# An antibody Fv against a Chloroflexota monooxygenase

A surface that mixes acidic, basic and hydrophobic side chains poses a chemical problem. A binder must cover the nonpolar parts while offering partners to any charges it takes out of water. The target here, an antibiotic biosynthesis monooxygenase from Chloroflexota, presented such a surface across its helices, strands and loops. Every structure and binding effect below came from computer prediction, and none was measured.

Target sequence: MEVPIVITEVAIFTALPGKDDQLGHAILQGLDIVRQHSECITAHATRCIEQPGRYMVNIVWTSLEAHTVDFRGGPLFPQWRGYIDGLIEGSAEIFHYQPF

Starting Fv: VH: QVQLVQSGAEVKKPGASVKLSCKASGYTSIYALIHWVRQAPGQSLEWLGWISVQRGRTQYSQKFQDRVTITRDTSARTSYMELSSLRSGDTAVYFCARSSLLTFSYAFDYWGKGTLVTVSS VL: DIQMTQSPDSLAVSLGERATINCKSSQSLYDDYLGKNYLAWYQQKPGQPPKVLIYWASTRYSGVPDRFSASGSGTDFTLTISSLQAADVAVYYCHQTRSLPLTFGQGTKVEIK

A model of the two together, with the target as the first chain:
């Protein structure tokens, strides 16, 4: 029996000017949507100390495909987007990490 | 270096089915999609569907979904595409191609050489 | 379905001159969440499979010569060959990967004048 390799998504979001707290609250609400996905193992967010409008979101997925295909192409992604759209400067900065 | 090695040419009669294979060799990653695409003589490229290497999940072009089945054998690193109820309009070169899930681009970075399928009475 | 339209259908260019191929999509290919356009360019020579040149609208794939460049965003995209060589005689396709079904332009044949 093989143990699946879990994948950690790290996403960085930067708030538009004047939206620091609003983005933080929206991310927390949006993560409740993300956690509904059957392939999402954990999800949480932290705020950058040096730049309070900068947030790091960590989501552990059962596989890379669970995030990049299933979530991104599924019905929960628009709901997640609905919480954070209009609050972010620029685009999301996203990378994926595997155990080593 | 990934290489996609496709099965040989096929000649079929209308109403038959064909099952083509595409074997990945060299460096391979489970974080990939294998796509099937066809090209009729002198025509553009037409996407039929994909299968994910790791989980075997499929997506089909709605045009073909009643006639196409894409499968894979993980241990053999091989994808199969079966097209049923063949008609003369299905005469084409059928390619397999890979896209990486490590980016969000879905561009096809490796292609097989193609398999000619000829449908004639 | 997203329709992909290339222009011109064919193009004759003298050796060493610039070749320009345009591609238009019926819907935006821009993903503001990632800041990327889901557009790729391929080169196909007779009897061969396509070969990727460009992904994300403007990023050259590894090993592709500098004379190939691409630009554009949203619905309008351009592939440029800055100094045409004999080896560049081929059919070129644009390809959208924004939504299913994945679709290709009709192709642009590039020839030596």
């Amino acid at each position: 029996m093989e143990v699946p390799i879990v994948i950690t998504e790290v996403a960085i979001f930067t708030a538009l000017p004047g939206k620091d707290d609003q983005l933080g609250h929206a991310i927390l609400q949006g993560l409740d949507i993300v956690r509904q996905h059957s392939e999402c193992i954990t999800a949480h967010a932290t705020r950058c100390i040096e730049q309070p409008g900068r947030y790091m979101v960590n989501i552990v997925w059962t596989s890379l495909e669970a995030h990049t295909v299933d979530f991104r192409g599924g019905p929960l992604f628009p709901q997640w987007r609905g919480y954070i759209d209009g609050l972010i400067e620029g685009s999301a900065e996203i990378f994926h990490y595997q155990p080593f | 270096q990934v290489q996609l090695v496709q099965s040989g040419a096929e000649v079929k009669k209308p109403g038959a089915s064909v099952k083509l294979s595409c074997k990945a060799s060299g460096y391979t990653s489970i974080y990939a999609l294998i796509h099937w695409v066809r090209q009729a003589p002198g025509q553009s490229l037409e996407w039929l569907g994909w299968i994910s290497v790791q989980r075997g999940r499929t997506q089909y072009s709605q045009k073909f979904q009643d006639r196409v089945t894409i499968t894979r054998d993980t241990s053999a690193r091989t994808s199969y595409m079966e097209l049923s109820s063949l008609r003369s309009g299905d005469t084409a070169v059928y390619f397999c191609a890979r896209s990486s899930l490590l980016t969000f681009s879905y561009a096809f970075d490796y292609w097989g050489k193609g398999t000619l399928v000829t449908v004639s009475s | 379905d997203i329709q992909m339209t290339q222009s011109p259908d064919s193009l004759a260019v003298s050796l060493g001159e610039r070749a320009t191929i345009n591609c238009k999509s019926s819907q935006s290919l821009y993903d503001d969440y990632l800041g990327k356009n889901y557009l790729a360019w391929y080169q196909q020579k007779p009897g061969q499979p396509p070969k990727v040149l460009i992904y994300w609208a403007s990023t050259r794939y590894s090993g592709v010569p500098d004379r190939f460049s691409a630009s554009g965003s949203g619905t309008d995209f351009t592939l440029t060959i800055s100094s045409l060589q004999a080896a560049d005689v081929a059919v070129y396709y644009c390809h959208q990967t924004r939504s299913l079904p994945l679709t290709f332009g009709q192709g642009t044949k590039v020839e030596i004048k």

Numbering runs sequentially along each chain instead of following an antibody scheme. Binder residues carry a VH or VL label, and unlabelled residues belong to the target. Each mutant was built on the running best and compared with it, beginning with the starting Fv.

## CDR-L1 beside Arg81 and Trp80

The takeaway for VL p.Asp32Glu was that predicted binding deteriorated. The aspartate had formed a salt bridge with Arg81, while its backbone hydrogen-bonded to Ser91. The mutant yielded no reliable model of the complex, leaving no new contacts to inspect. Glutamate keeps the charge but adds a methylene, so the position may have been sensitive to reach.

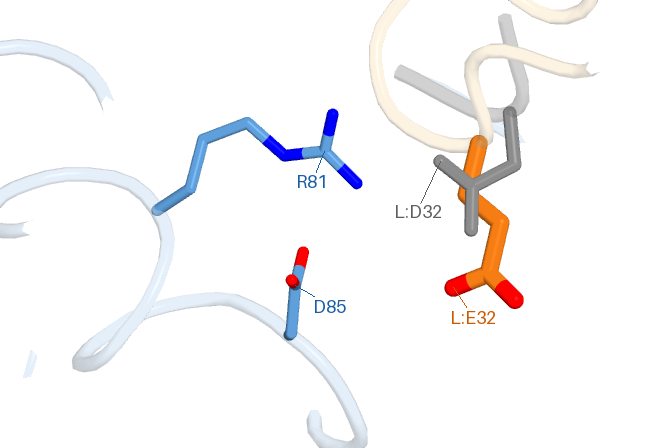
VL p.Asp32Glu near Arg81 and Asp85, with the old side chain gray, the new one orange and target residues blue. Throughout, dashed lines are the polar contacts of just the one model drawn; the text follows the consensus of the predictions, so the two can differ.

Mutant VL p.Tyr33Ser had lower predicted affinity than the running best. The tyrosine had nestled among Phe13, Phe77, Trp80, Arg81, Ile84, Ala92 and Ile94, with a hydrogen bond to Trp80 and a main-chain pairing with Ala92. The serine version could not be placed with confidence. Serine retains a hydroxyl, but presumably could not fill this largely hydrophobic pocket as the ring had.

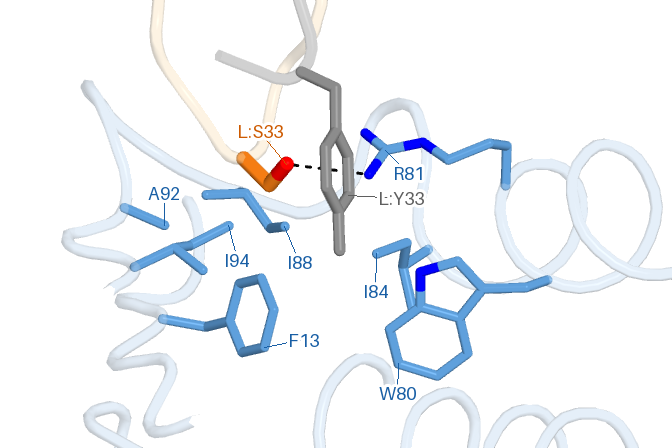
VL p.Tyr33Ser with Phe13, Trp80, Arg81, Ile84, Ile88, Ala92 and Ile94.

## VH along the Leu64 helix

VH p.Tyr31Asn probably improved binding, according to the prediction, and became the running best. Both the old and new residues in this CDR-H1 position rested against Leu64, so the contacts did not explain the gain. They did show that a small polar side chain could keep that contact.

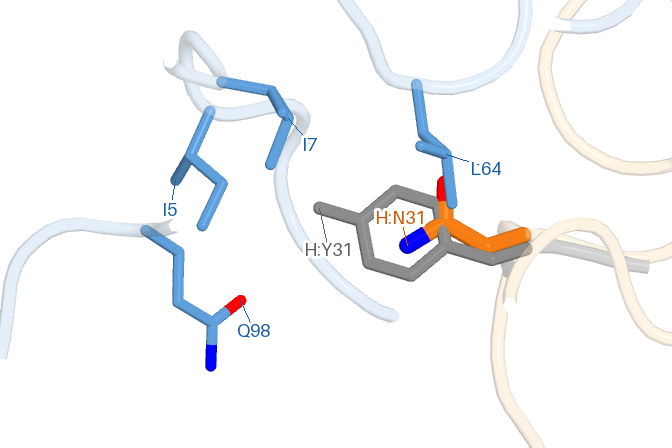
VH p.Tyr31Asn with Ile5, Ile7, Leu64 and Gln98.

For VH p.Leu101Ile, the takeaway was that modelled binding improved, and the mutation was carried forward. In CDR-H3, the leucine had lain against Glu65 and Val69. Isoleucine kept those contacts, reached Leu64 and made a hydrogen bond from its backbone to Thr68. The two residues are isomers, but isoleucine branches closer to the main chain, which may have seated the loop more snugly on the helix.

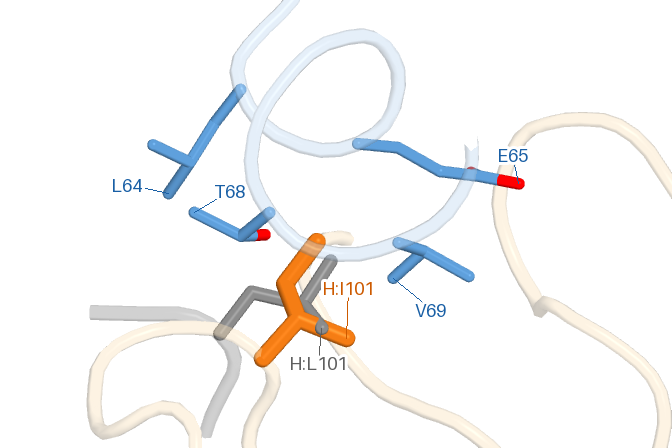
VH p.Leu101Ile with Leu64, Glu65, Thr68 and Val69.

## The CDR-L1 contacts and the VH helix face

Mutant VL p.Asp32Tyr showed far lower predicted affinity than the running best. It removed the carboxylate that had paired with Arg81, and no trustworthy binding arrangement emerged. Since both a longer acid and a bulky neutral ring had fared poorly, this position seemed to call for a side chain both short and acidic.

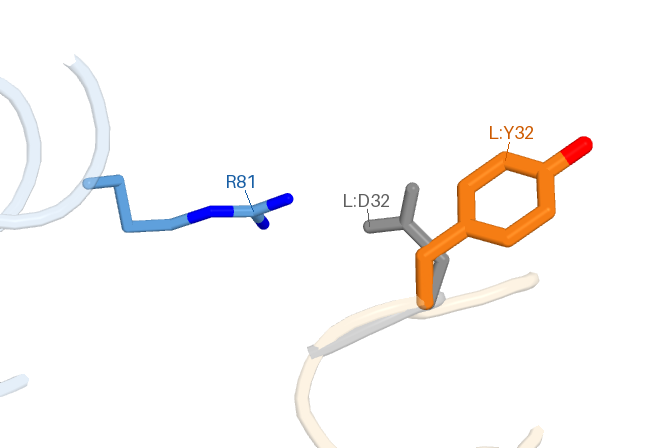
VL p.Asp32Tyr laid onto the earlier design's pose, beside Arg81.

Together, VH p.Asn31Val, VH p.Leu102Tyr and VL p.Tyr38Phe probably impaired binding in the model. VH Val31 gave up the contact with Leu64 and only grazed Glu65, while VH Tyr102 leaned on Leu64 as leucine had. VL Phe38 lacked the hydroxyl that had hydrogen-bonded to Arg72 and hardly reached that residue. VL Tyr33 gained packing against Trp80, but the net effect was a loss that this mutant could not pin on any one mutation.

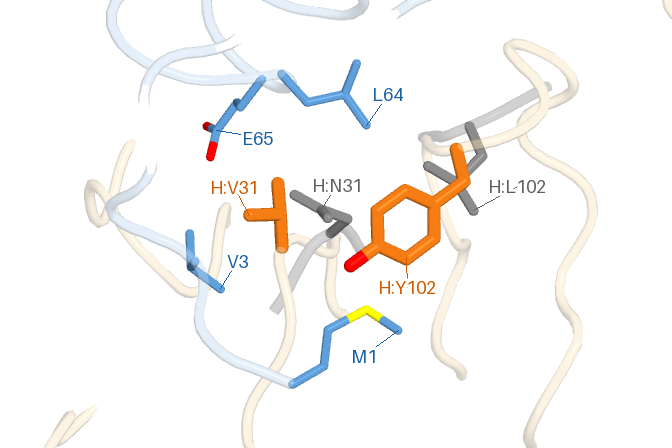
VH p.Leu102Tyr and VH p.Asn31Val with Met1, Val3, Leu64 and Glu65.

The takeaway for VL p.Tyr33Arg was that predicted binding deteriorated sharply. The tyrosine had still been filling its pocket and bonding to Trp80 and Ala92, whereas the arginine mutant found no dependable pose. Arginine is large, but it would bring a positive charge among nonpolar groups and close to Arg81. Together with the serine result, this suggested that the pocket favored a neutral aromatic ring.

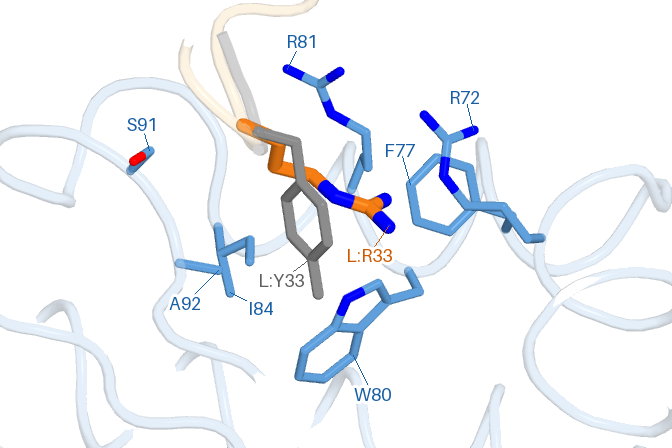
VL p.Tyr33Arg laid onto the earlier design's pose, with Arg72, Phe77, Trp80, Arg81, Ile84, Ser91 and Ala92.

Mutant VH p.Ile101Ser had lower computed affinity than the running best. Serine kept the backbone bond to Thr68 and the contact with Glu65, to which it added a hydrogen bond, but it lost Leu64 and Val69. Elsewhere, VH Phe104 shifted from His96 to His67, and VH Arg57 gained a salt bridge with Glu39. The new polar contacts apparently did not repay the lost hydrophobic packing. Water competes for hydrogen-bond partners, so an extra bond often earns less than it appears to.

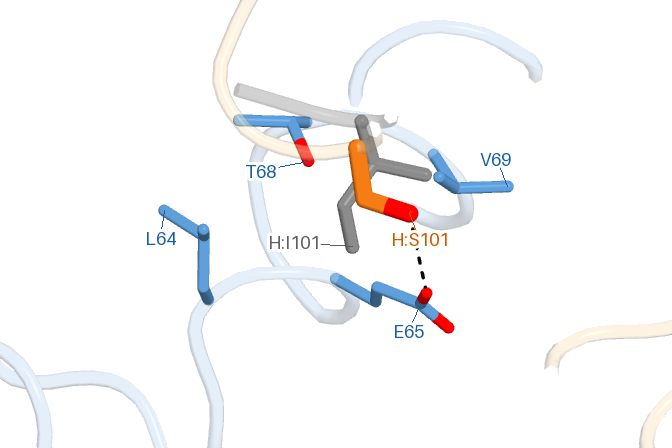
VH p.Ile101Ser with Leu64, Glu65, Thr68 and Val69.

On its own, VL p.Tyr38Phe probably made no difference to predicted binding, and it was not kept. The hydrogen bond to Arg72 gave way to ring packing against the same residue. VL Asp31 lost its salt bridge with Arg72, while VH Arg55 gained a bond to Ser63 and VH Arg57 paired with Glu39. The hydroxyl therefore looked dispensable, which pointed suspicion for the earlier triple mutant toward its VH mutations, without separating them.

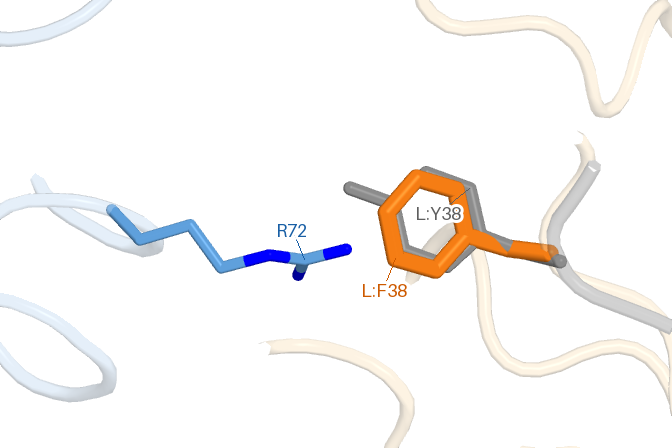
VL p.Tyr38Phe beside Arg72.

## Around Glu65 and Arg72

For VH p.Ser52His, the takeaway was a large deterioration in predicted binding. This CDR-H2 serine had hydrogen-bonded to Glu65, and with histidine the complex could no longer be modelled convincingly. Histidine can also donate a hydrogen bond, but its ring may have been too bulky for a gap that suited a hydroxyl.

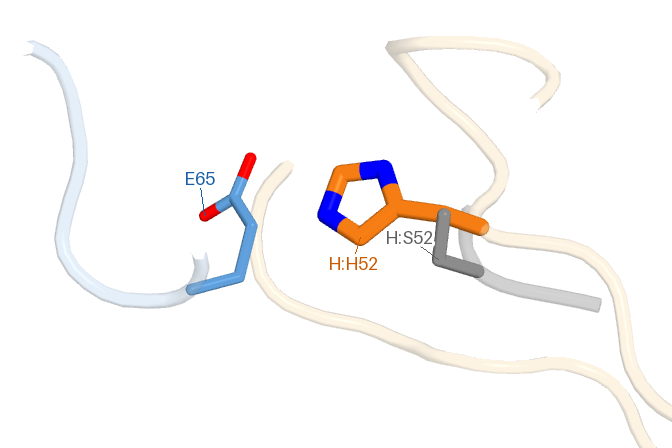
VH p.Ser52His beside Glu65.

The mutant combining VH p.Gln54Glu, VL p.Leu34Asp and VL p.Tyr38Ser had predicted affinity similar to the running best and was set aside. VL Leu34 had only brushed Arg72, Ser91 and Ile94, whereas aspartate formed a salt bridge with Arg72. VL Ser38 lost the tyrosine's bond to that arginine and made no lasting contact. VH Glu54 replaced a glutamine that had skimmed Pro4, Ser63 and Glu65, and put a negative charge close to Glu65. Gains and losses may have cancelled.

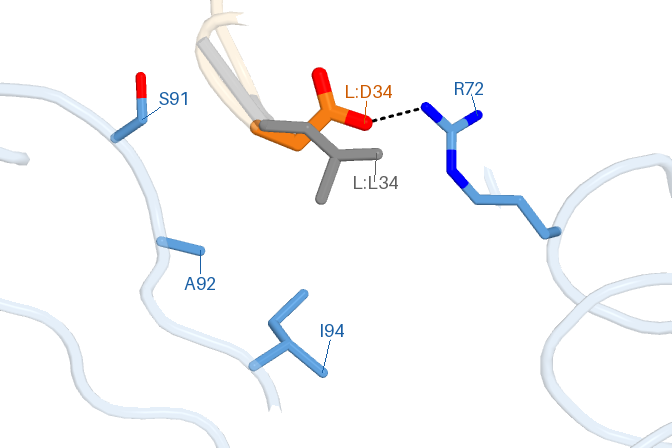
VL p.Leu34Asp with Arg72, Ser91, Ala92 and Ile94.

VH p.Ser99Ala probably left binding unchanged in the model, so serine stayed. Neither side chain made sustained contact with the target from this CDR-H3 position. VH Arg57 gained packing against Asp70 and VL Asp31 lost its salt bridge with Arg81, with no evident net effect.

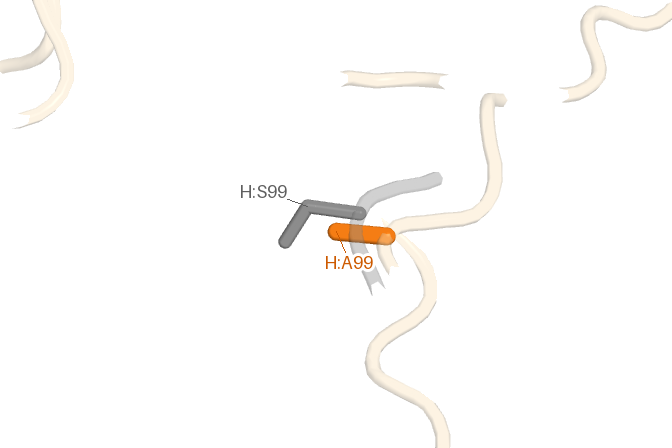
VH p.Ser99Ala, with no target residue close enough to be drawn.

The takeaway for VH p.Leu33Phe with VH p.Gln54Glu and VL p.Leu34Asp was that computed binding deteriorated. VL Asp34 again paired with Arg72, and VH Glu54 only glanced off Ser63. VH Phe33 touched Val69 as leucine had, but VH Ile101 lost its contact with that valine, and VL Tyr33 lost Ile84 while gaining Trp80. The larger ring may have crowded VH Ile101, although it was never tested alone.

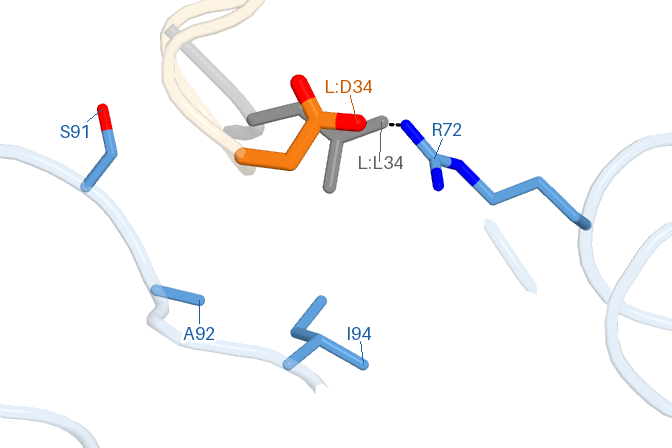
VL p.Leu34Asp with Arg72, Ser91, Ala92 and Ile94, as modelled alongside VH p.Leu33Phe and VH p.Gln54Glu.

## CDR-H3 over Thr68

Mutant VH p.Phe104Leu had lower predicted affinity than the running best. Phenylalanine had spanned Thr68, Arg72 and His96, while leucine reached only Thr68. In this background, leucine perhaps gave up the ring's wider coverage and offered these polar neighbors nothing in return.

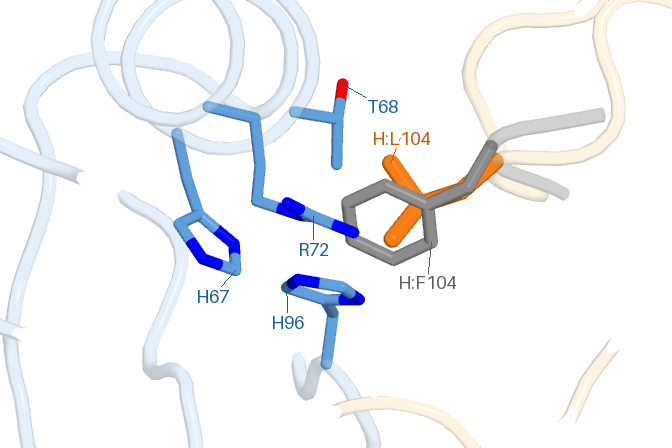
VH p.Phe104Leu with His67, Thr68, Arg72 and His96.

The combination of VH p.Phe104Tyr, VL p.Asp31Glu and VL p.Tyr38Asp probably impaired modelled binding. VH Tyr104 preserved the ring's contacts and added a hydrogen bond to His67, and VL Glu31 kept the salt bridges with Arg72 and Arg81. VL Asp38, however, lost the bond to Arg72 and found no stable partner. That was the visible loss, but serine had also lost this bond in a mutant that held steady, so the cause remained unresolved.

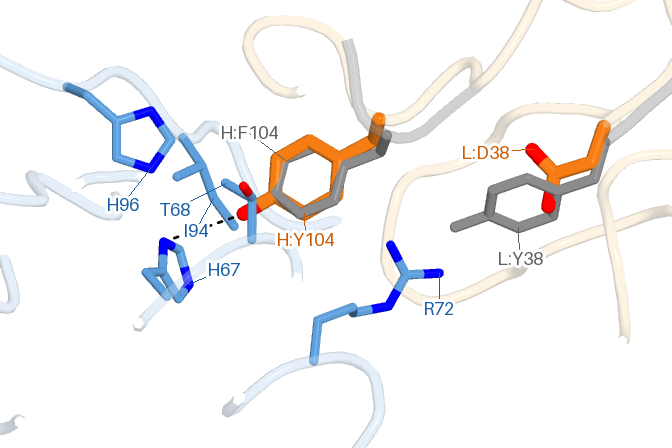
VH p.Phe104Tyr and VL p.Tyr38Asp with His67, Thr68, Arg72, Ile94 and His96.

For VH p.Gln54Glu, VH p.Phe104Gln and VL p.Leu34Asp together, the takeaway was that predicted binding improved, and all three entered the running best. VL Asp34 formed its salt bridge with Arg72, VH Glu54 sat near the like-charged Glu65, and VH Gln104 touched only Thr68. VH Arg57 picked up Glu39, VL Asp32 regained its backbone bond to Ser91, and VL Tyr33 packed against Trp80. Meanwhile, VH Asn31 left Leu64 and VH Ile101 lost its backbone bond to Thr68.

Glutamine had shed the same contacts as leucine, so the ring was evidently not indispensable. One possibility was that a polar amide suited these surroundings once VL Asp34 engaged Arg72. Yet the other two mutations had also appeared in a neutral mutant and an impaired one, and none of the three was isolated, so the credit belonged to the combination.

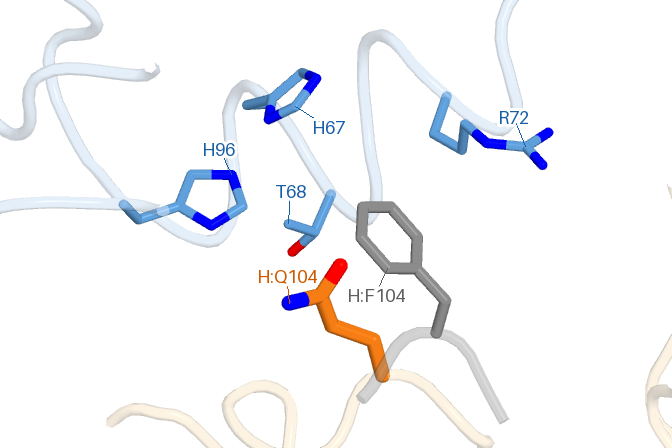
VH p.Phe104Gln with His67, Thr68, Arg72 and His96.

Mutant VH p.Tyr106Lys had computed affinity similar to the running best and was not adopted. The tyrosine had hydrogen-bonded to the backbone of Thr68, while lysine held no persistent contact. VH Arg57 gained packing and a salt bridge with Glu65. Either that compensated, or the original bond had contributed little.

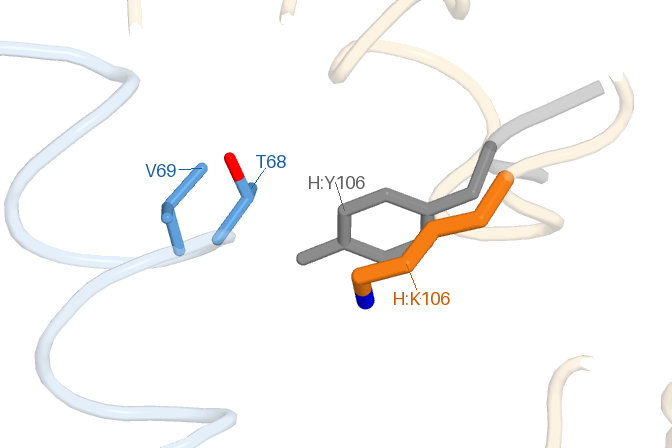
VH p.Tyr106Lys with Thr68 and Val69.

## The interface as a whole

The best design overall carried VH p.Tyr31Asn, p.Gln54Glu, p.Leu101Ile and p.Phe104Gln, together with VL p.Leu34Asp. It was predicted to bind far better than the starting Fv, although its modelled interface was only moderately confident.

Final Fv: VH: QVQLVQSGAEVKKPGASVKLSCKASGYTSINALIHWVRQAPGQSLEWLGWISVERGRTQYSQKFQDRVTITRDTSARTSYMELSSLRSGDTAVYFCARSSILTQSYAFDYWGKGTLVTVSS VL: DIQMTQSPDSLAVSLGERATINCKSSQSLYDDYDGKNYLAWYQQKPGQPPKVLIYWASTRYSGVPDRFSASGSGTDFTLTISSLQAADVAVYYCHQTRSLPLTFGQGTKVEIK

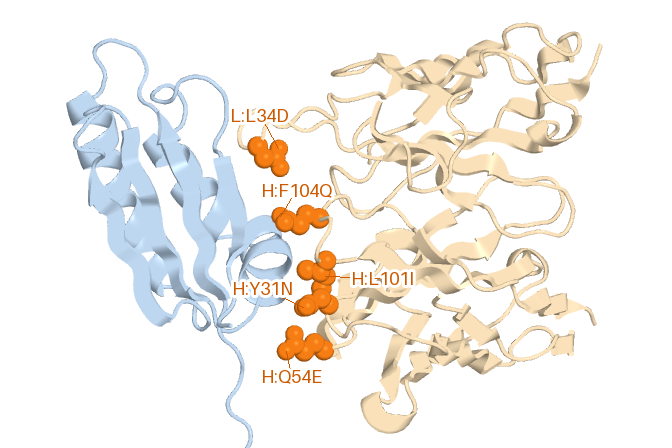
The whole final complex, with the target pale blue, the binder pale orange and side chains that differ from the start as orange spheres.

On the VL side, the predictions favored an aromatic anchor flanked by acids. VL Tyr33 filled the pocket around Phe13, Phe77, Trp80 and Ile84, and short, acidic VL Asp32 met Arg81. VL Asp31 paired with Arg72 and Arg81, and VL Asp34 with Arg72, though neither was tested in isolation. The hydroxyl of VL Tyr38 appeared optional.

On the VH side, they favored a branched hydrophobic residue at position 101, with isoleucine the best of those tried, covering Leu64 and Val69 beside VH Leu102. Small VH Ser52 suited Glu65, and asparagine outperformed tyrosine at VH position 31. VH Arg55 and VH Arg57 supplied positive charge toward Glu39 and Asp70, but were never varied. Glutamine at VH position 104 was favored only as tested, alongside VH Glu54 and VL Asp34.

The predictions argued against shrinking or charging VL Tyr33, enlarging VL Asp32 or VH Ser52, trading the packing of VH Ile101 for a hydrogen bond, and placing leucine alone at VH position 104. Overall, they favored a binder that filled the hydrophobic patches closely and met the surrounding charges with partners of suitable length.